# A nanobody against a thioredoxin family protein from Chloroflexota

Target, possibly one domain of the protein: MEVKLILAERCGHHDEARSLIQEAFGDVGITDVEVQEKVVRTEEDALEAKCLGSPTIRVDGFDVEYQEREPDETSAGCRYFNTPAGWKPLPEKGMLVRALQRAKERAAAQ

Starting nanobody: QVQLQESGGGLVQAGGSLRLSCAASGNAIRRLSIGWYRQAPGKEREFVAAITVFGDITYADSVKGRFTISRDNAKNTVYLQMNSLKPEDTAVYYCASRTLDYWGQGTQVTVSS

Predicted structure:
Amino acid sequence: MEVKLILAERCGHHDEARSLIQEAFGDVGITDVEVQEKVVRTEEDALEAKCLGSPTIRVDGFDVEYQEREPDETSAGCRYFNTPAGWKPLPEKGMLVRALQRAKERAAAQ
Amino acid sequence: QVQLQESGGGLVQAGGSLRLSCAASGNAIRRLSIGWYRQAPGKEREFVAAITVFGDITYADSVKGRFTISRDNAKNTVYLQMNSLKPEDTAVYYCASRTLDYWGQGTQVTVSS
């Protein structure tokens, strides 16, 4: 399992995103995964990194919000996530937990 | 640079319906996740509904069952169908992109009792 956190230099919530991932690891029982971080500055950097705005969290290359569906556009801007309370600058922890659980299930089926 | 424009606001009696439209410059709506927000006088802007580029939908609890968000990429438009309107729905309605970098100018919705 590979977990990547892509952050934009000009956007906030970096530490909150890091903490949220660690909380989700705790909820799923993941202990041996190091989060790979990348910071982007420009739209060109974002395109190369497949950043969908900051934060972008990818589990085995899949975005935690969109999963196997990949948007055409990237962004070095600040990202908002669909949550039951509306668009928020961080995803709900449950979104991360579901993505991590799917990755565990994929690994177990191989 | 993308510009968003709302339309379809107006005056309606309680229990009535309106449909708001959000269009993007450069035929860009197909590339955007769009949310609707509203702001009543003296209140903070609040979330109403959102739809992603893939059609995933979220509603605020206060509008569930009454409002329907949809997208029509061929017409370059996201719609907010507002049914069973209440005086409490009176506000300026804004559409915005997922990064909240692009906002429309707003359209007034007034619901009279």

The site lay in the target's loops, at Leu52, Glu65, Tyr66, Arg69 to Glu73 and Cys78 to Trp87, a mixture of charged and aromatic side chains. The nanobody met it with all three CDR loops and part of its framework. Numbering is sequential along each chain, not by an antibody scheme. All structures and binding changes were computed by a model, not measured. Each design altered the incumbent, the best nanobody so far. Changed residues are always the binder's, and their contact partners the target's.

1. Arg31Met + Phe54Asn + Asp56Glu + Arg98Ser. Arg31 and Asp56 had formed salt bridges with target Glu73 and Arg69, Phe54 had covered Tyr66 and Arg69 to Pro71, and Arg98 had rested on Trp87. Predicted binding was far weaker. No reliable pose emerged, perhaps because charge pairing and aromatic contact were disturbed together.

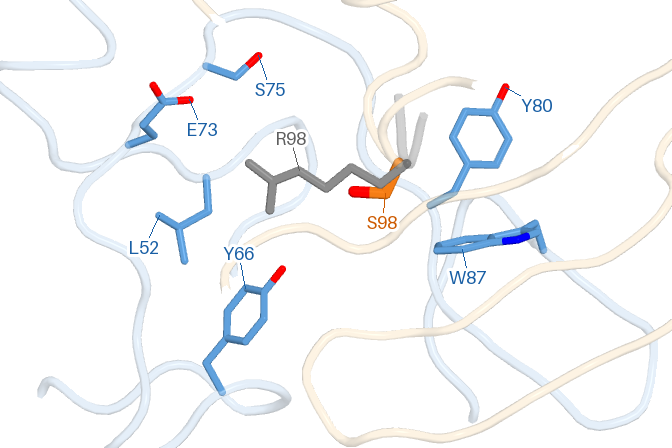
Arg98Ser near target Tyr66, Glu73 and Trp87, with the old side chain gray, the new one orange and the target's residues blue. Only one of the repeated predictions is pictured each time, with dashes for its possible hydrogen bonds; the description keeps to bonds found in a majority of the models.

2. Ser97Arg. This CDR3 serine had only grazed target Trp87. Predicted affinity was about unchanged, and the incumbent stayed. Arg97 formed a salt bridge with Glu73 and binder Phe47 reached Trp87, but binder Thr99 and Leu100 lost contact with Cys78 and Trp87, respectively. Gains and losses apparently cancelled.

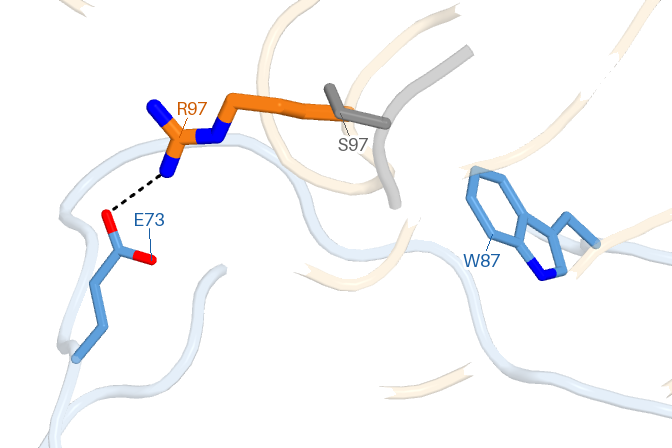
Ser97Arg with target Glu73 and Trp87.

3. Ile34Asn + Ser97Gly. Both old residues had brushed target Trp87. The design ranked worse and could not be placed with confidence. Such faint contacts explain little, though a polar residue at the usually buried position 34, or a flexible glycine, might have unsettled the loops.

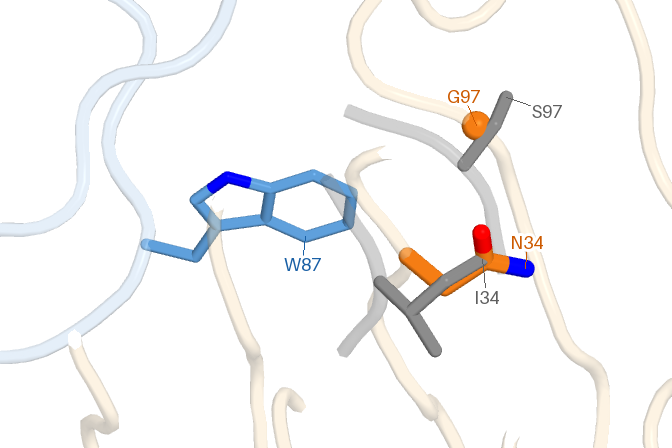
Ile34Asn and Ser97Gly with target Trp87.

4. Thr58Ala + Arg98Leu. Thr58 had lain against target Pro84, and Arg98 against Trp87, close to the like charge of Arg79. By the model, the design was less likely to bind. Its pose was uncertain, and any relief of repulsion was presumably outweighed by lost contact.

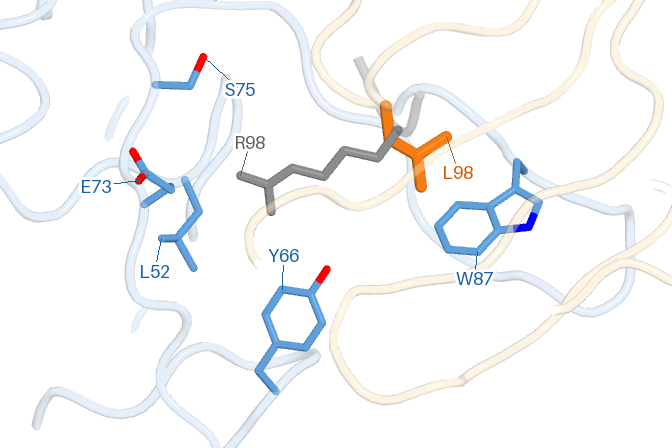
Arg98Leu near target Leu52, Tyr66 and Trp87.

5. Arg30Tyr + Asp56Trp + Tyr59Met + Ser97Tyr. Asp56 had paired with target Arg69, Tyr59 and Ser97 had skimmed Pro84 and Trp87, and Arg30 had no steady partner. Predicted affinity fell sharply, with no dependable pose. Trading a salt bridge for a bulky indole was one plausible cause among several.

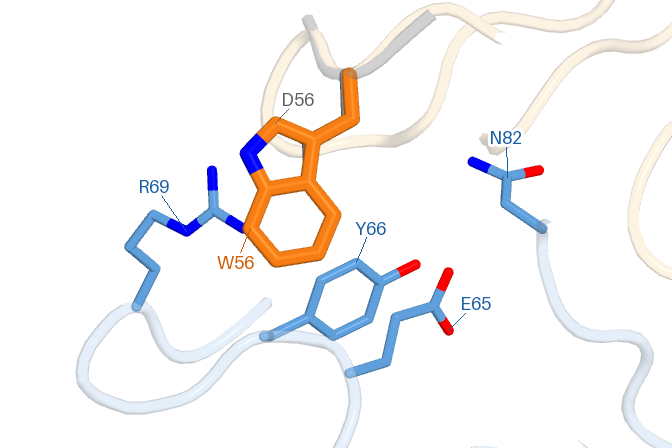
Asp56Trp, laid onto the earlier pose, near target Tyr66, Arg69 and Asn82.

6. Val53Pro + Arg98Lys + Thr99Asn + Asp101Gln. Arg98 had rested on target Trp87 and Thr99 on Cys78, while Asp101 had grazed Arg10 and Val53 had no steady partner. Predicted binding was stronger, and the design became the incumbent. Lys98 formed a salt bridge with Glu65, hydrogen-bonded to Tyr66 and the Tyr80 backbone, and lay against Tyr80, Phe81 and Trp87. Asn99 also bonded to the Tyr80 backbone. Pro53 and Gln101 made no lasting contact, and binder Thr52 left Tyr66. The new CDR3 network probably mattered, although no change was isolated.

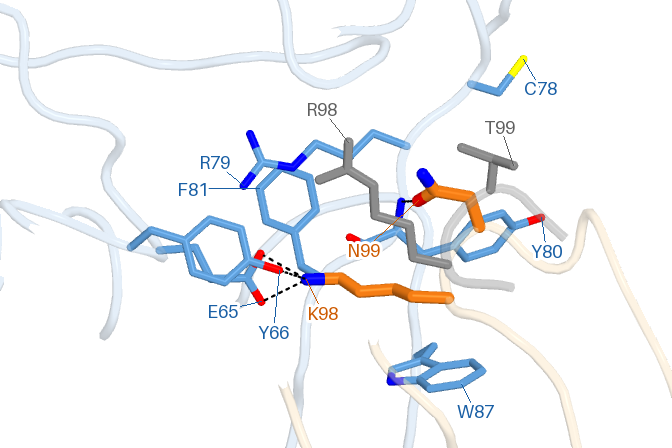
Arg98Lys and Thr99Asn with target Glu65, Tyr66, Tyr80, Phe81 and Trp87.

7. Gly35Tyr + Ala50Leu + Phe54Leu + Thr58Val. Gly35 and Ala50 had bordered target Trp87, Phe54 had covered Tyr66, Arg69 and Pro71, and Thr58 had brushed Thr83 and Pro84. The design was far inferior by the score and lacked a settled pose. Crowding around Trp87 or loss of the phenyl ring could have been responsible.

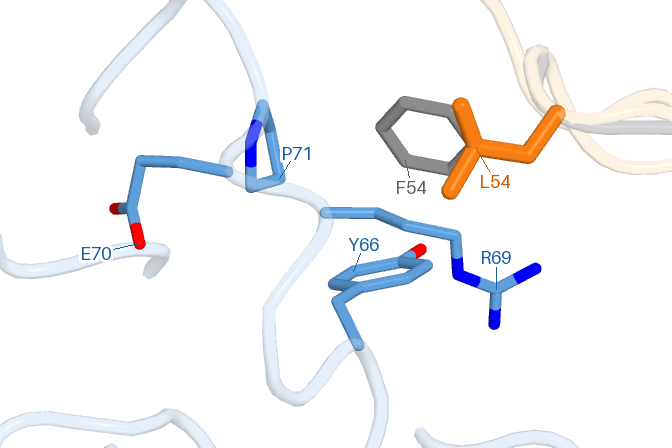
Phe54Leu, laid onto the earlier pose, with target Tyr66, Arg69, Glu70 and Pro71.

8. Gly35Gln + Tyr59Arg + Asn99Ile + Leu100Lys. Asn99 had bonded to the backbone of target Tyr80 and Leu100 had leaned on Trp87, while Gly35 and Tyr59 had skimmed Trp87 and Pro84. The design ranked much worse, and its placement was unresolved. Isoleucine's side chain cannot hydrogen-bond, and glutamine may have overfilled the space beside Trp87.

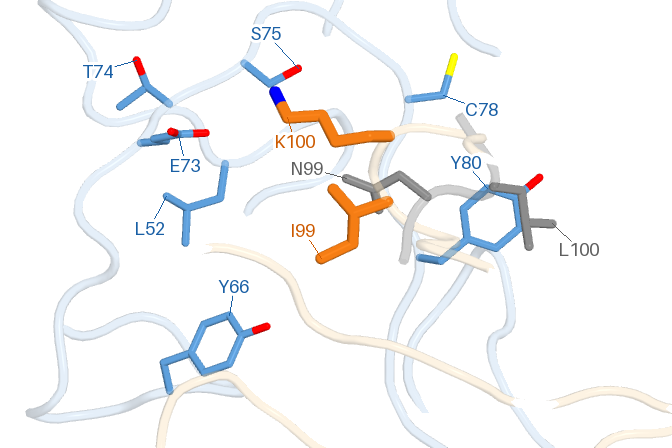
Asn99Ile and Leu100Lys, laid onto the earlier pose, near target Cys78 and Tyr80.

9. Ala96Leu. The alanine, at the base of CDR3, had sat against target Trp87. Predicted affinity fell steeply, and no trustworthy pose remained. The methyl group probably filled the available room, leaving leucine to collide with the indole or its own neighbours.

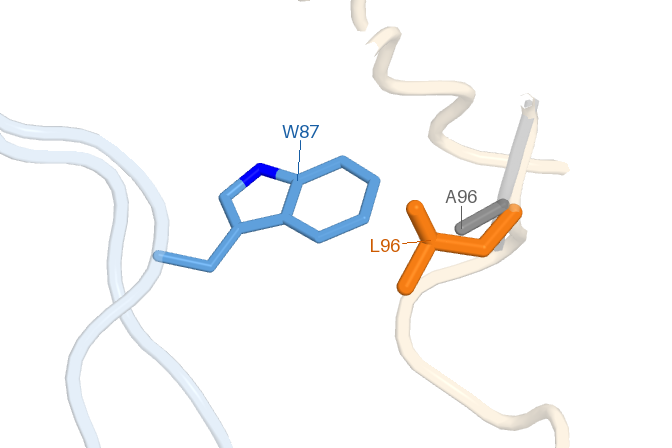
Ala96Leu, laid onto the earlier pose, with target Trp87.

10. Ala50Gly + Asp56Glu + Lys98Ser + Leu100Ile. Ala50 and Leu100 had touched target Trp87, Asp56 had paired with Arg69, and Lys98 had linked Glu65 to the surrounding aromatics. The model judged binding far less likely and gave no firm pose. Serine lacks lysine's reach and charge, though the other changes may have contributed.

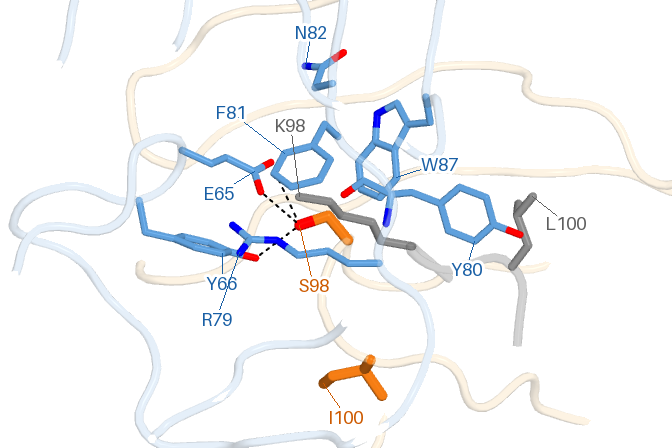
Lys98Ser and Leu100Ile near target Glu65, Tyr66, Tyr80 and Trp87.

11. Thr52Asn + Thr58Ile + Lys98Arg + Asn99Asp. The threonines had lightly touched target Asn82 to Pro84. Lys98 had paired with Glu65 and, like Asn99, bonded to the Tyr80 backbone. Predicted binding was much weaker, and the pose doubtful. Aspartate cannot donate a side-chain hydrogen bond as asparagine can, but the cause was not separable.

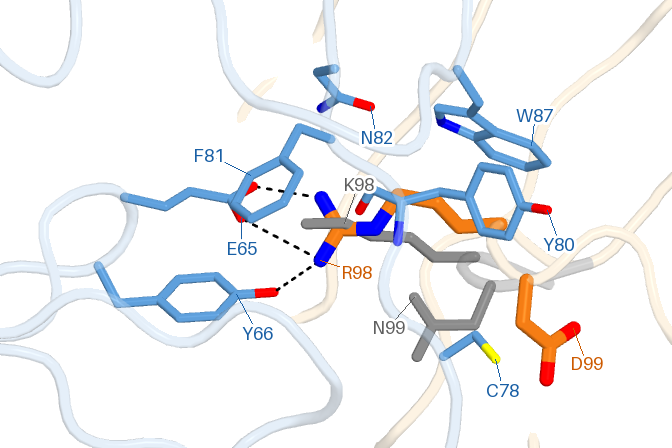
Lys98Arg and Asn99Asp with target Glu65, Tyr66, Tyr80 and Trp87.

12. Arg31Asn + Thr58Glu + Tyr59Gln + Lys98Ser. Arg31 and Lys98 had formed salt bridges with target Glu73 and Glu65, while Thr58 and Tyr59 had brushed Pro84. The design ranked far worse, without a credible pose. Removing two positive charges and adding a negative one probably suited this acidic stretch poorly.

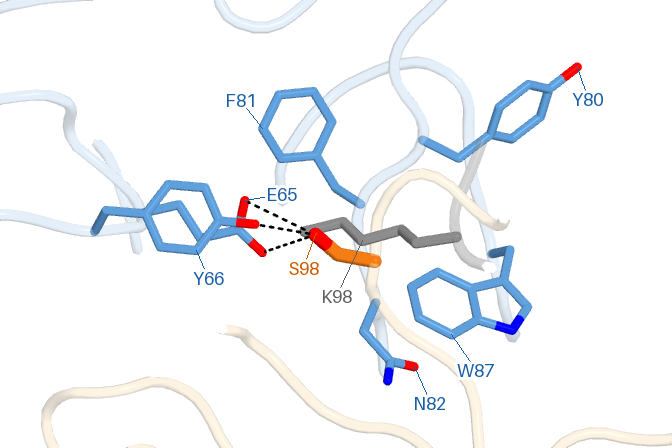
Lys98Ser with target Glu65, Tyr66, Tyr80, Phe81 and Trp87.

13. Asp56Glu. The CDR2 aspartate had formed a salt bridge with target Arg69. Predicted affinity fell markedly, and the nanobody could not be reliably placed. The charge was conserved, so the extra methylene probably spoiled the geometry. This change might also have sufficed to undermine designs 1 and 10.

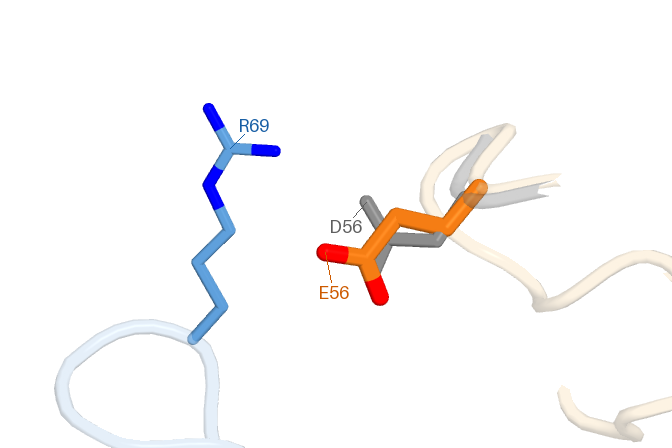
Asp56Glu with target Arg69.

14. Arg31Asp + Ser33Asn. In CDR1, Arg31 had paired with target Glu73, and Ser33 had grazed Tyr66 and Trp87. The design was greatly inferior by the score, with no secure pose. Aspartate would be expected to repel Glu73, and asparagine may have been too large beside the rings.

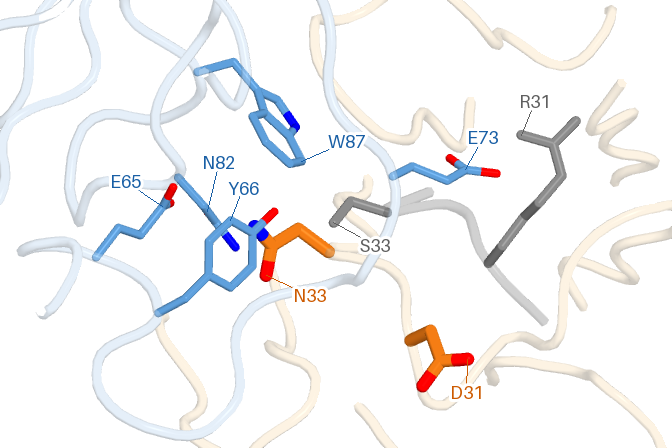
Arg31Asp and Ser33Asn near target Tyr66, Glu73 and Trp87.

15. Ser97Ile. The serine had made only glancing contact with target Trp87. By the model, the design was much less likely to bind, and its pose was unclear. Since arginine had been tolerated here in the starting nanobody, isoleucine's branching or lack of polarity seemed a likelier cause than size alone.

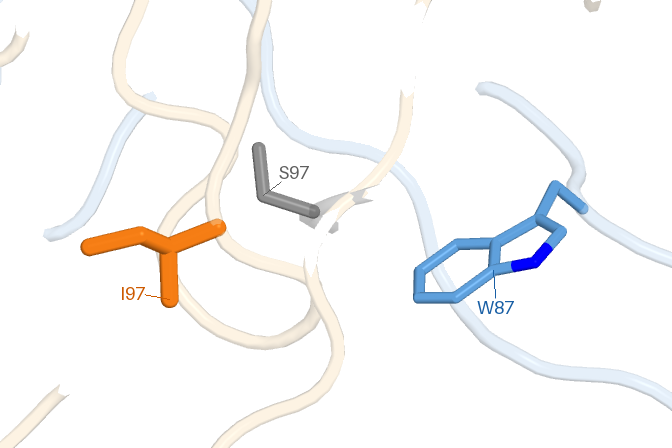
Ser97Ile with target Trp87.

16. Ile57Thr + Leu100Arg. Leu100 had leaned on target Trp87, and Ile57 had no steady partner. Predicted binding was far stronger, and this became the incumbent. Neither new residue held a lasting contact. Binder Thr52 regained Tyr66 and Thr58 settled against Asn82 and Thr83, while Ala50 left Trp87 and Lys98 lost its hydrogen bond to Tyr66. These shifts did not clearly explain so large a gain, which may have been indirect.

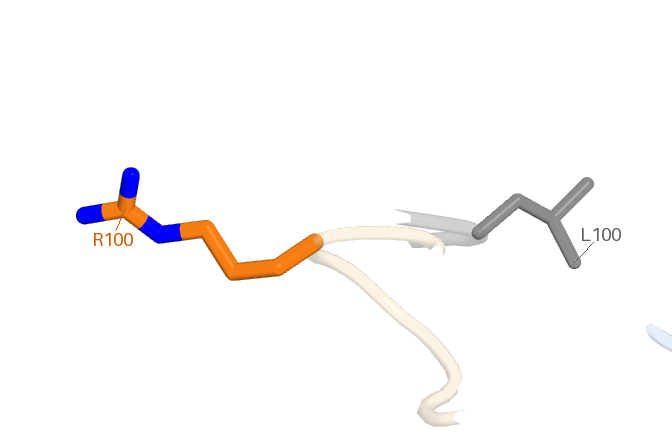
Leu100Arg, with the old binder laid onto the new pose and no target residue close enough to be drawn.

17. Phe54Ile. The CDR2 ring had spanned target Tyr66, Arg69, Glu70 and Pro71. The design ranked much worse and yielded no convincing pose. Hydrophobicity alone was apparently insufficient, as a branched side chain cannot offer the same broad, flat face.

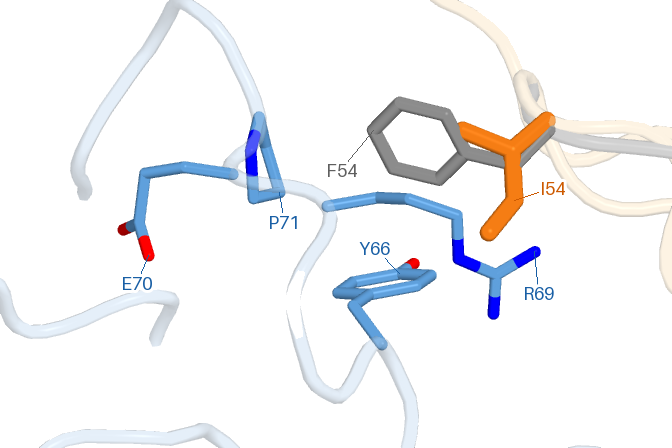
Phe54Ile, laid onto the earlier pose, with target Tyr66, Arg69, Glu70 and Pro71.

18. Lys98Arg. The lysine had paired with target Glu65, bonded to the Tyr80 backbone and lain against Tyr80, Phe81 and Trp87. Predicted affinity rose greatly, making this the incumbent. Arg98 kept those contacts and added hydrogen bonds to Tyr66 and Asn82, despite the nearby positive charge of Arg79. Binder Ser33 also bonded to Tyr66, and Arg31 and Asn99 lay against Glu73 and Arg79, respectively. The guanidinium group probably served more partners than an amine could. The starting Arg98 had lacked this network and design 11 had ranked poorly, so the benefit seemed to depend on the surrounding residues.

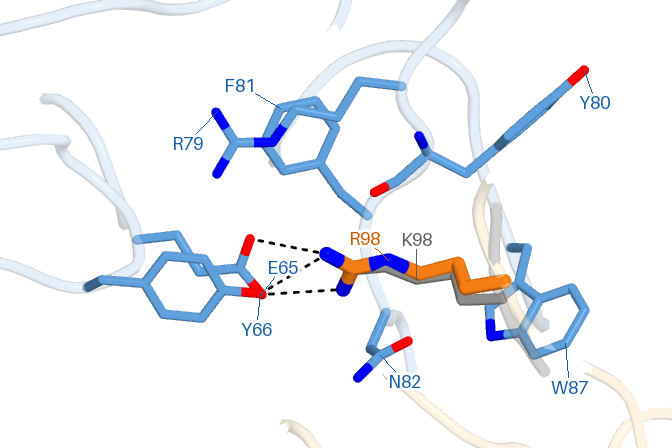
Lys98Arg with target Glu65, Tyr66, Arg79, Tyr80, Phe81, Asn82 and Trp87.

19. Arg31Asn + Ile51Thr + Pro53Val + Asp56Ala. Arg31 had rested on target Glu73 and Pro53 on Tyr66, Ile51 had brushed Asn82, and Asp56 had paired with Arg69. Predicted binding was far weaker, with no well-defined pose. Losing the Arg69 salt bridge was a likely contributor, though not separable from the rest.

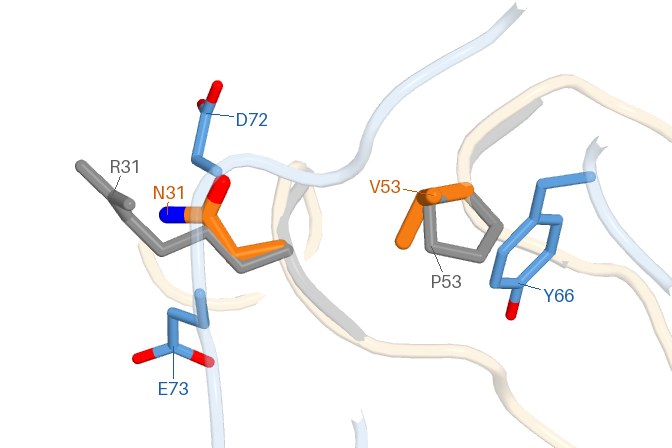
Arg31Asn and Pro53Val, laid onto the earlier pose, near target Tyr66, Asp72 and Glu73.

Design 18 was the best overall, ranking far better than the start and with a confidently predicted interface. It carried Val53Pro + Ile57Thr + Thr99Asn + Leu100Arg + Asp101Gln, with position 98 back at arginine.

Final nanobody: QVQLQESGGGLVQAGGSLRLSCAASGNAIRRLSIGWYRQAPGKEREFVAAITPFGDTTYADSVKGRFTISRDNAKNTVYLQMNSLKPEDTAVYYCASRNRQYWGQGTQVTVSS

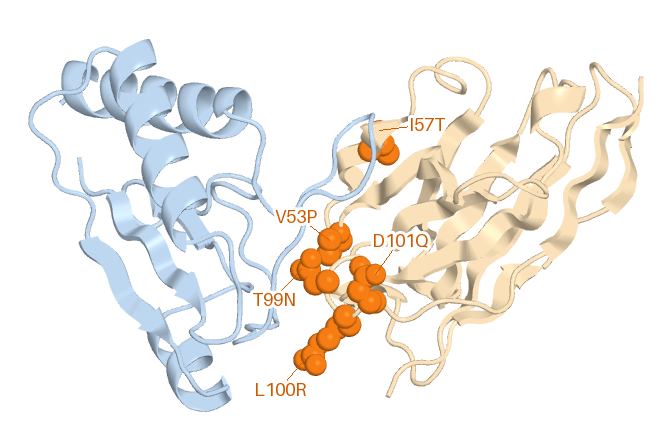
The final complex, with the target pale blue, the binder pale orange and side chains that differ from the start as orange spheres.

The predictions favored an interface centred on binder Arg98, pairing with target Glu65 and hydrogen-bonding among Tyr66, Tyr80 and Asn82, with Asn99 also holding the Tyr80 backbone. In CDR2 they favored an aromatic ring at 54 over target Tyr66 to Pro71 and a short acid at 56 facing Arg69, supported by Thr52 and Pro53 on Tyr66 and Thr58 along Asn82 to Pro84. In CDR1, Arg30 and Arg31 met target Asp72 and Glu73, and Ser33 bonded to Tyr66. Target Trp87 lay against binder Tyr37, Trp103 and a small Ala96, while binder Phe47 covered Pro84 to Gly86. Polar Thr57 and Arg100 were favored as a pair, without steady contacts of their own.

The clearest changes to avoid, each disfavored on its own, were isoleucine at 54 or 97, glutamate at 56 and leucine at 96. Enlarging Gly35, removing the positive charge at 31 or 98, and replacing Asn99 were also disfavored, but only in combination with other changes.